Shaping an antibody against the protein component of ribonuclease P

An arginine projects from a helix of the bacterial ribonuclease P protein component, and both chains of the starting antibody Fv gather around it. The surrounding target surface mixes further basic side chains with hydrophobic ones. All structures here are predictions, and every verdict on binding is computed from their interfaces rather than measured.

Target sequence: MLAAINRLTSREDFARVTRSPIRSTTHTLVGYLTNEPTLTTPKIGFVVSRAIGGSVTRHRVTRQLRHASKNALHILPQSSMVVVRATKREQDPHNEIPELFTSLNKKASR

Starting design: VH: QVQLVQSGAEVKKPGASVKVSCKGSGYTFKHYFMHWVRQAPGQRLEWIGEIVSSDGSTKYNQKFKGRVTLTVDISASTAYMELSSLRSEDTAVYYCARQVYRHRELDEIWGQGTLVTVSS VL: DVVMTQSPLSLPVTPGEPASISCRSSQSLVGEEILSWINWYLQKPGQSPQLLIYGASNRFSGVPDRFSGSGSGTDFTLKISRVEAEDVGVYYCMQLNFESGTFGQGTKVEIK

Predicted complex (target, then binder):
Amino acid sequence: MLAAINRLTSREDFARVTRSPIRSTTHTLVGYLTNEPTLTTPKIGFVVSRAIGGSVTRHRVTRQLRHASKNALHILPQSSMVVVRATKREQDPHNEIPELFTSLNKKASR
Amino acid sequence: QVQLVQSGAEVKKPGASVKVSCKGSGYTFKHYFMHWVRQAPGQRLEWIGEIVSSDGSTKYNQKFKGRVTLTVDISASTAYMELSSLRSEDTAVYYCARQVYRHRELDEIWGQGTLVTVSS
Amino acid sequence: DVVMTQSPLSLPVTPGEPASISCRSSQSLVGEEILSWINWYLQKPGQSPQLLIYGASNRFSGVPDRFSGSGSGTDFTLKISRVEAEDVGVYYCMQLNFESGTFGQGTKVEIK
Repeated sequence: MLAAINRLTSREDFARVTRSPIRSTTHTLVGYLTNEPTLTTPKIGFVVSRAIGGSVTRHRVTRQLRHASKNALHILPQSSMVVVRATKREQDPHNEIPELFTSLNKKASR
Repeated sequence: QVQLVQSGAEVKKPGASVKVSCKGSGYTFKHYFMHWVRQAPGQRLEWIGEIVSSDGSTKYNQKFKGRVTLTVDISASTAYMELSSLRSEDTAVYYCARQVYRHRELDEIWGQGTLVTVSS
Repeated sequence: DVVMTQSPLSLPVTPGEPASISCRSSQSLVGEEILSWINWYLQKPGQSPQLLIYGASNRFSGVPDRFSGSGSGTDFTLKISRVEAEDVGVYYCMQLNFESGTFGQGTKVEIK
């Protein structure tokens, strides 16, 4: 489970990160990254589209994404806030999250 | 001083296309959004779409889907909006607006507007 | 598509008095897993629009503190604590979600 220190919880921060021009797309996910100099470890938030399903389904997808993100935290810059948006069913988080985070990290370091 | 300068007014016939340019000066940022917004005479502002400078990804208002193309030339600091199959209803002032997020602040600037007139 | 409905559409004001403009969305802009941006703009006569408030409640750089924004869900409000003559023009709310952006109809603010 993704630790509380690594969870993005502020509505304002969600809005700010999702308007970042540092973004990347995998098959079913869109990622957004912004630098936050005050952080010493990444914070990650999740947005699961209503197109994916009802409340139960969206909570399950969120839990799967959190788990995969915990295992891939090391890929992200320490001073980063990230939002992962799921837009399609049939995610493969084990493979897509590391791909997404790698792409975001590359774009952020440019 | 940072500003966006748009190309001059245009007069077009129905069925033609128009390409409006939006050139930035006073900055060199690679990471921004360019929005396009229009305003027909006496009407509300209407969002056309946006393009992300870093990867060229776009979103379009469905009203214009298939007729609008947004592009960016990073080396020229210029964004373009092309609208095809023009109709009289497309007569409007077309604006570009650039958004940049810096730390916890939003920086946003607007172009002066470009009048496009579509008449037979 | 999200429709943004402003009220009132015309707002005559006396300088020094407060003003309030509301904006209602056709869909909730705050879901547990869905976020939208809400911005407020002023278009002065003959000018390009200018940003006042972004993200529902954040004042844009250089905007006087007499302007404030609030709201969530479907209801958003722009307040001017003390209207000045330079505040005349048309005010627009705008939402930007992951798919598209939408402006309200505008509220024309003018001095009585």

Antibody residues are marked HC for heavy chain or LC for light chain, and unmarked residues belong to the target. Numbering runs sequentially along each chain. Each design modifies the current lead, initially the starting design.

Design 1. What happens on changing LC leucine 96 to valine and LC phenylalanine 98 to leucine?

Result: The modelled interface deteriorates, and the changes are dropped. LC Val96 still touches target Arg19. LC Leu98 keeps Thr18 and Arg85 but loses Tyr32 and Val47, and LC Val30 parts from Arg11. The missing ring is a plausible cause, though neither change is isolated.

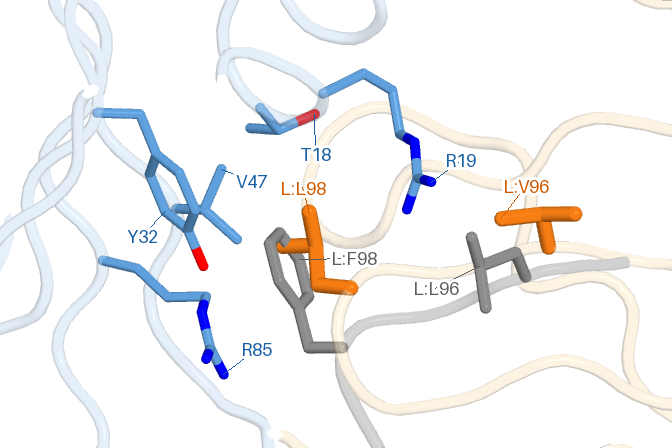
LC leucine 96 to valine and LC phenylalanine 98 to leucine near Arg19 and Tyr32, with old side chains gray, new ones orange and target residues blue. Throughout, dashed lines are the polar contacts of just the one model drawn; the text counts only contacts that most of the models share.

Design 2. How does the antibody respond to changing HC valine 52 to tryptophan and LC glutamate 33 to glycine?

Result: It is a far poorer predicted binder, so the current lead stands. HC Val52 only grazes Pro21 and Arg23, as LC Glu33 does Phe46 to Val48 and Arg58. The variant has no reliable pose, so crowding by tryptophan or a loop loosened by glycine remains conjecture.

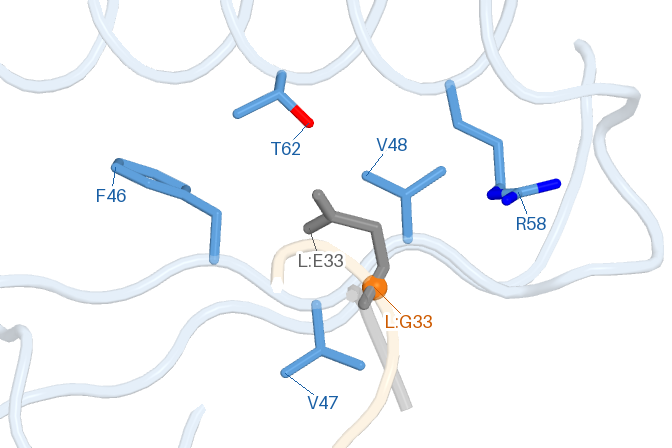
LC glutamate 33 to glycine, with target Phe46, Val47, Val48 and Arg58.

Design 3. What follows from changing HC serine 54 to threonine and LC valine 30 to aspartate?

Result: Predicted binding is about the same, and neither change is kept. HC Thr54 turns a glancing contact into a hydrogen bond to the Pro21 backbone, and LC Asp30 adds a salt bridge to Arg11. Losses may offset these gains: HC His35 and HC Gln99 no longer hydrogen-bond to Arg19, and HC Arg104 loses its salt bridge to Glu36.

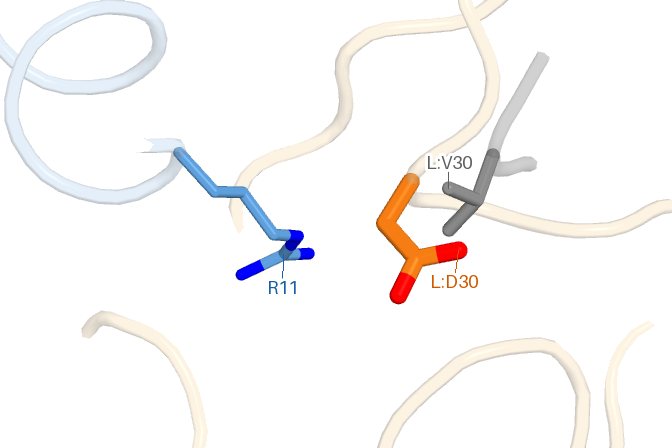
LC valine 30 to aspartate beside target Arg11.

Design 4. What if LC leucine 29 to valine, LC valine 30 to aspartate and LC phenylalanine 98 to leucine are combined?

Result: This is a poorer predicted binder and is set aside. LC position 29 stays marginal, and LC Asp30 again pairs with Arg11. As in design 1, LC Leu98 misses Tyr32 and Val47, which strengthens the inference that this patch suits a broad aromatic ring.

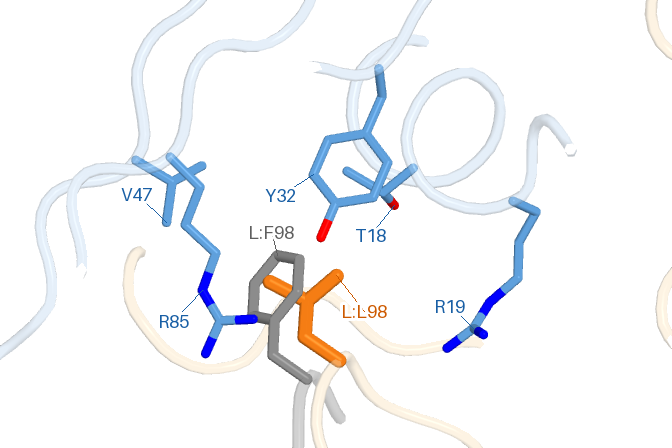
LC phenylalanine 98 to leucine among target Thr18, Tyr32, Val47 and Arg85.

Design 5. What does LC phenylalanine 98 to asparagine do alone?

Result: The modelled interface deteriorates sharply, so phenylalanine stays. The variant cannot be placed with confidence. A small polar amide probably cannot replace the ring's packing against Thr18, Tyr32, Val47 and Arg85.

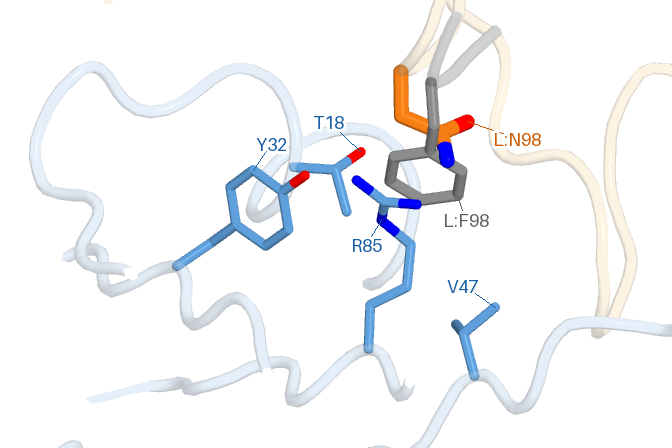
LC phenylalanine 98 to asparagine, with target Thr18, Tyr32, Val47 and Arg85.

Design 6. What is the effect of HC histidine 31 to lysine?

Result: The modelled interface holds roughly level, and histidine is retained. Lysine preserves the contact with Pro21 and adds a hydrogen bond to the Lys107 backbone, a bond that brings no evident benefit.

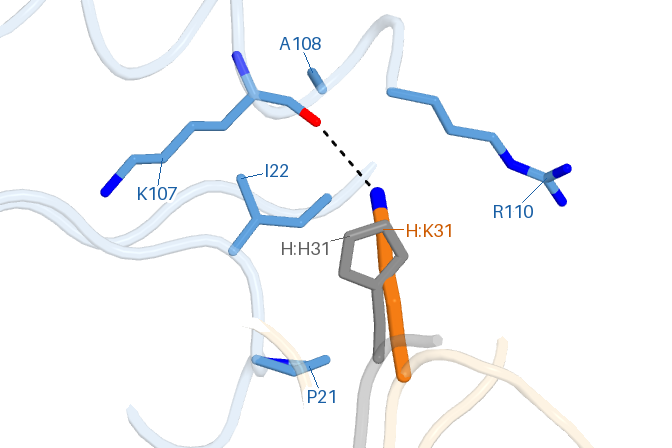
HC histidine 31 to lysine near target Pro21 and Lys107.

Design 7. How do HC glutamine 99 to methionine and LC leucine 96 to lysine fare together?

Result: They give a much poorer predicted binder and are discarded. In the current lead, HC Gln99 hydrogen-bonds to Arg19 and LC Leu96 rests against it. No dependable pose emerges for the variant, but removing a polar partner while adding positive charge is likely to disfavor that arginine.

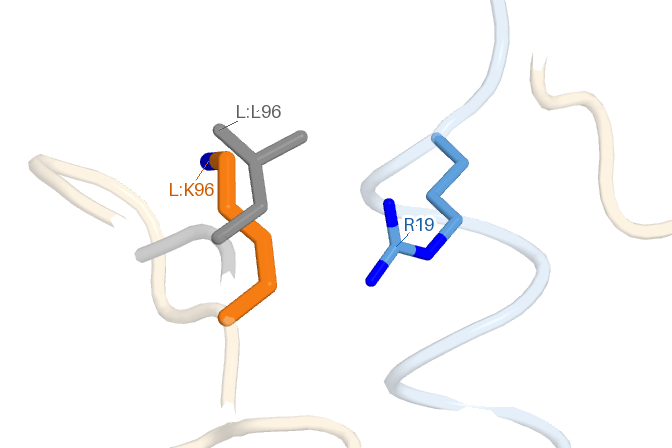
LC leucine 96 to lysine beside target Arg19.

Design 8. What comes of changing HC valine 52 to serine, HC serine 54 to threonine and LC leucine 29 to valine?

Result: The modelled interface improves greatly, and all three changes enter the current lead. Where their predecessors merely brush Pro21, HC Ser52 and HC Thr54 both hydrogen-bond to its backbone. HC Thr54 also lies against Ile22 and Lys107 and bonds through its own backbone to Arg110. LC Val29 makes no lasting contact.

Elsewhere, HC Glu50 gains a salt bridge to Arg23, HC Tyr101 meets Arg16, and HC His31 shifts from Pro21 to Ile22, while HC His35 and HC Gln99 lose their bonds to Arg19. The small serine may let its loop settle closer, since the other changes appear in designs 3 and 4 without a gain, but it is not tested alone.

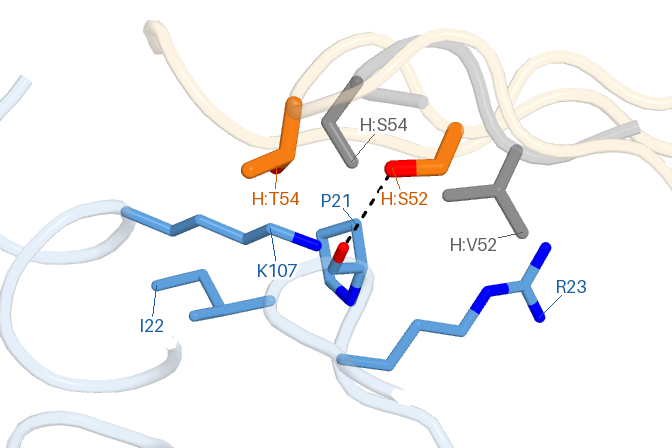
HC valine 52 to serine and HC serine 54 to threonine, with target Pro21, Ile22, Arg23 and Lys107.

Design 9. What happens with HC glutamine 99 to glutamate and LC alanine 56 to valine?

Result: This is a better predicted binder and becomes the current lead. HC Gln99 only skims Arg19, whereas the similarly sized but negative HC Glu99 forms a salt bridge with it. LC position 56 has no persistent contact before or after, so the charge pair is the likelier explanation, though both changes carry forward.

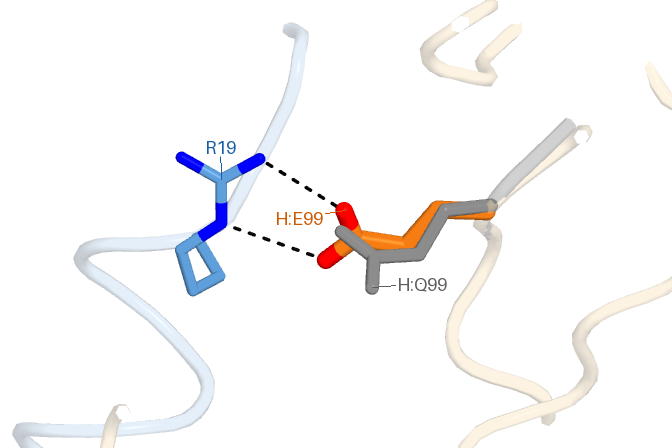
HC glutamine 99 to glutamate beside target Arg19.

Design 10. Where do HC histidine 31 to tyrosine and HC lysine 59 to valine take the design?

Result: The modelled interface deteriorates severely, and both are dropped. HC His31 sits against Ile22, while HC Lys59 lies near the like charges of Arg23 and Arg85. Any relief from repulsion is apparently outweighed, but without a trustworthy pose the contacts cannot say why.

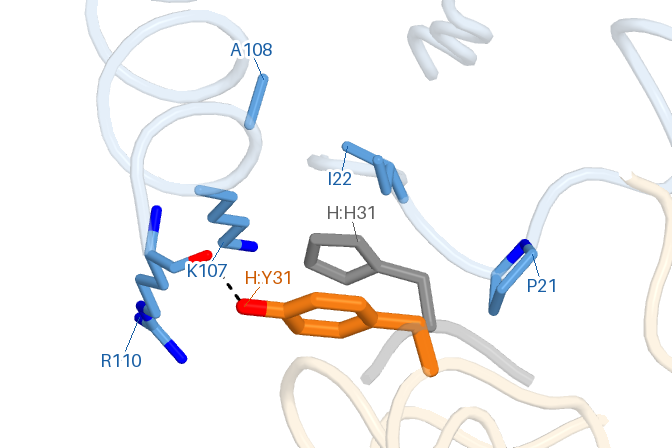
HC histidine 31 to tyrosine near target Pro21, Ile22 and Lys107.

Design 11. What about HC histidine 31 to threonine with LC leucine 96 to glutamate?

Result: A far poorer predicted binder emerges, leaving the current lead in place. The original residues touch Ile22 and Arg19 respectively, and the variant's placement is uncertain. Arg19 already pairs with HC Glu50 and HC Glu99, so another acid may crowd negative charges together, although the threonine could also be responsible.

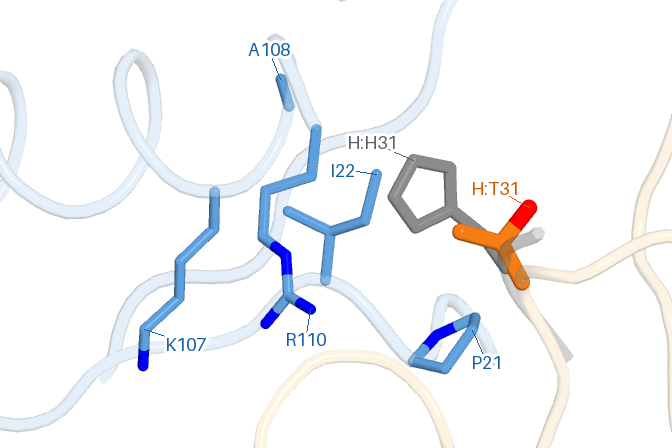
HC histidine 31 to threonine near target Pro21, Ile22 and Arg110.

Design 12. What does changing HC threonine 54 to valine do?

Result: Predicted binding is essentially unchanged, and threonine stays. Valine gives up the hydrogen bond to Pro21 but nestles against Pro21, Ile22 and Lys107 and keeps the backbone bond to Arg110. HC His31 gains a bond to the Arg110 backbone. The branched shape common to threonine and valine may matter more than the hydroxyl.

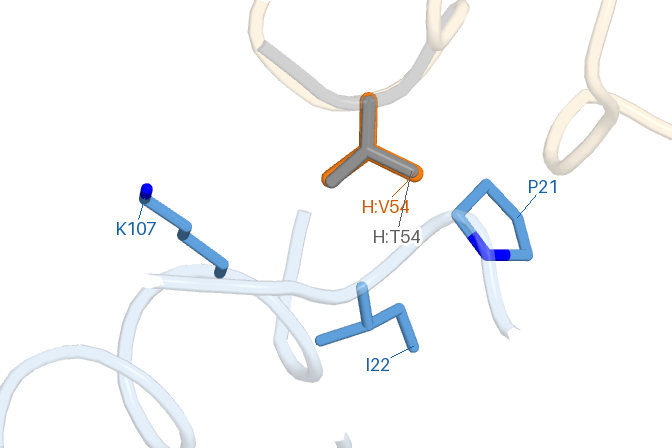
HC threonine 54 to valine among target Pro21, Ile22 and Lys107.

Design 13. How do HC serine 52 to valine, HC tyrosine 101 to phenylalanine and HC histidine 103 to tyrosine act together?

Result: The modelled interface deteriorates greatly, and none is kept. HC Val52 touches Pro21 without the hydrogen bond, HC Phe101 scarcely reaches Arg16, and HC Tyr103 gains a contact with Asn35. HC Glu50 loses Arg23, and HC Thr54 loses Ile22 and Arg110. This undoes much of design 8, suggesting a role for the lost hydroxyls without singling out either.

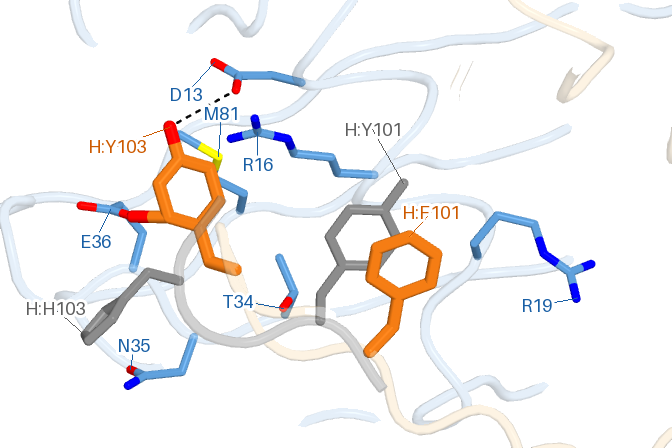
HC tyrosine 101 to phenylalanine and HC histidine 103 to tyrosine, with target Arg16, Thr34 and Asn35.

Design 14. What does HC histidine 31 to lysine do in the current lead?

Result: It makes a much poorer predicted binder and is rejected. Lysine keeps Ile22, adds Ala108 and hydrogen-bonds to the Arg110 backbone, while LC Glu32 gains a salt bridge to Arg58. These gains do not explain the outcome. The same change is neutral in design 6, so its cost seems to depend on the rest of the interface.

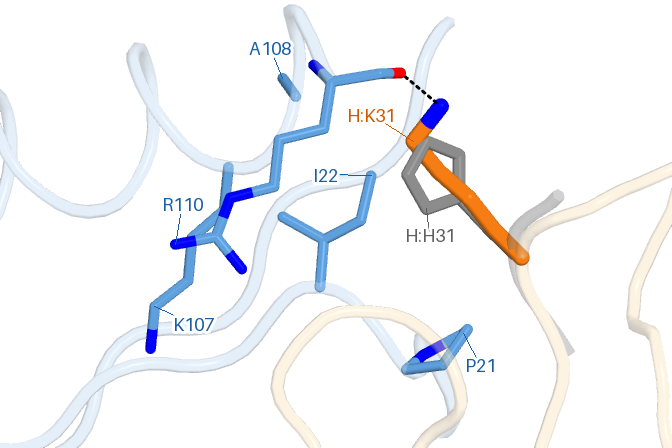
HC histidine 31 to lysine near target Ile22, Ala108 and Arg110.

Design 15. What follows from HC arginine 104 to glutamate and LC phenylalanine 98 to glutamate?

Result: The modelled interface deteriorates steeply, and the current lead stands. No convincing pose is found. HC Arg104 forms salt bridges with Asp13 and Glu36, which would probably repel a glutamate, and the LC change removes the ring lying on Thr18, Tyr32 and Arg85. Either could account for the loss.

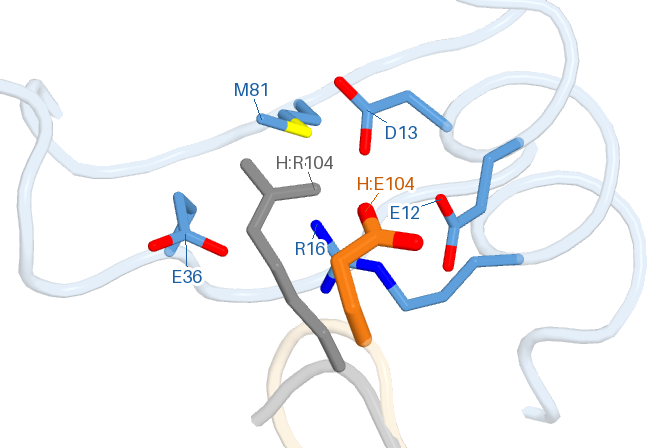
HC arginine 104 to glutamate, laid onto the earlier design's pose, near target Asp13, Arg16 and Glu36.

Design 16. What if HC serine 52 to asparagine accompanies LC glycine 31 to aspartate?

Result: The pair yields a far poorer predicted binder and is dropped. HC Asn52 keeps serine's contacts with Pro21, yet HC Glu50 loses Arg23, HC Thr54 loses Ile22, and HC Asp55 no longer rests on Lys107. LC Asp31 lacks even glycine's faint contact with Arg50. The larger asparagine may displace its loop, or replacing glycine may strain the LC loop.

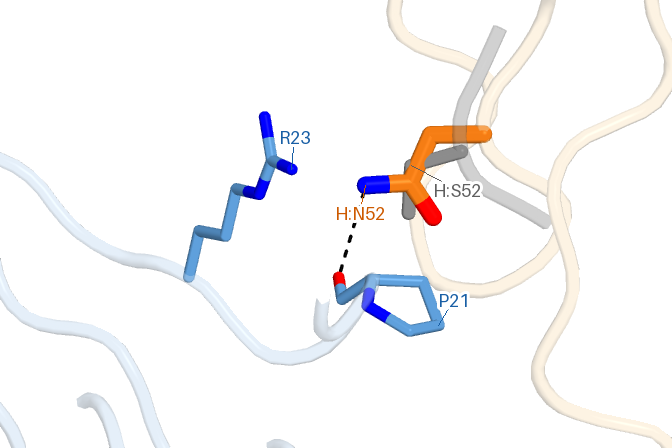
HC serine 52 to asparagine beside target Pro21 and Arg23.

Design 17. What is the effect of HC phenylalanine 33 to isoleucine?

Result: The modelled interface improves, and the change joins the current lead. Phenylalanine spans Arg19, Ser20, Pro21 and Arg23, whereas isoleucine touches only Pro21. HC Thr54 gains packing against Pro21, and HC Lys59 comes near the like charge of Arg19. The contacts alone do not explain the gain, though a smaller side chain may let its neighbors fit better.

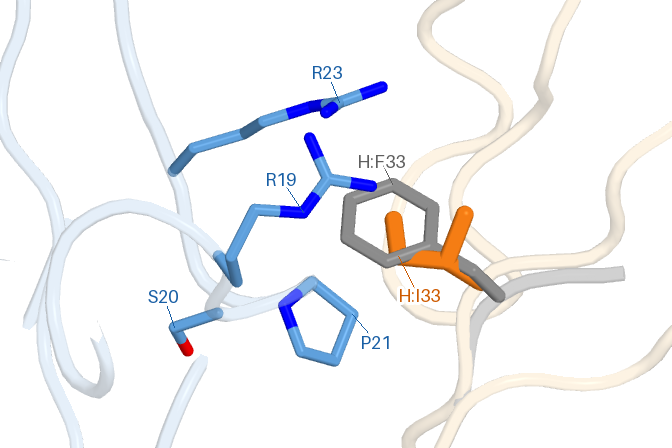
HC phenylalanine 33 to isoleucine, with target Arg19, Ser20, Pro21 and Arg23.

The best design overall is design 17, a far better predicted binder than the start, with a confidently modelled interface. It carries HC Ile33, HC Ser52, HC Thr54, HC Glu99, LC Val29 and LC Val56.

Final design: VH: QVQLVQSGAEVKKPGASVKVSCKGSGYTFKHYIMHWVRQAPGQRLEWIGEISSTDGSTKYNQKFKGRVTLTVDISASTAYMELSSLRSEDTAVYYCAREVYRHRELDEIWGQGTLVTVSS VL: DVVMTQSPLSLPVTPGEPASISCRSSQSVVGEEILSWINWYLQKPGQSPQLLIYGVSNRFSGVPDRFSGSGSGTDFTLKISRVEAEDVGVYYCMQLNFESGTFGQGTKVEIK

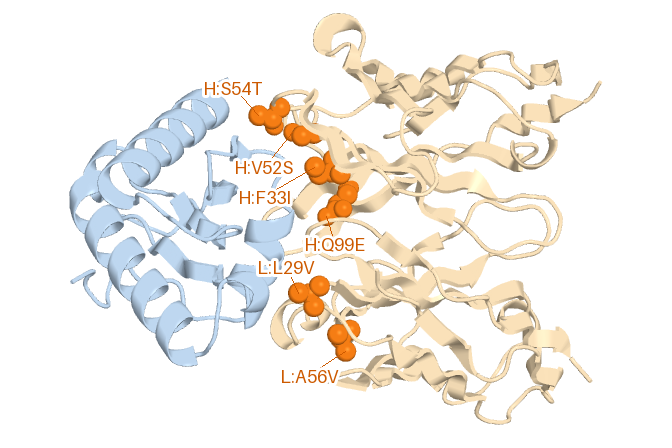
The whole final complex, with the target pale blue, the antibody pale orange and side chains that differ from the start as orange spheres.

For this target, the predictions favor charges matched to their immediate partners. Acidic HC Glu50 and HC Glu99 pair with Arg19, supported by a hydrogen bond from HC His35 and packing from LC Trp37, and HC Glu50 also reaches Arg23. HC Asp55 pairs with Lys107, while basic HC Arg104 meets Asp13 and Glu36.

Around target Pro21 and Ile22, they favor compact side chains: isoleucine at HC 33, a small hydrogen-bonding serine at HC 52, and branched threonine or valine at HC 54. Aromatic rings appear to suit LC 98, against Thr18, Tyr32 and Arg85, and HC 101, where tyrosine lies on Arg16.

The predictions argue against losing the ring at LC 98 and against lysine at HC 31 once the neighboring contacts have shifted. Less certainly, because those changes come in combinations, they disfavor larger residues at HC 52, either charge at LC 96 and an acid at HC 104. A new contact is best judged together with what happens to the contacts around it.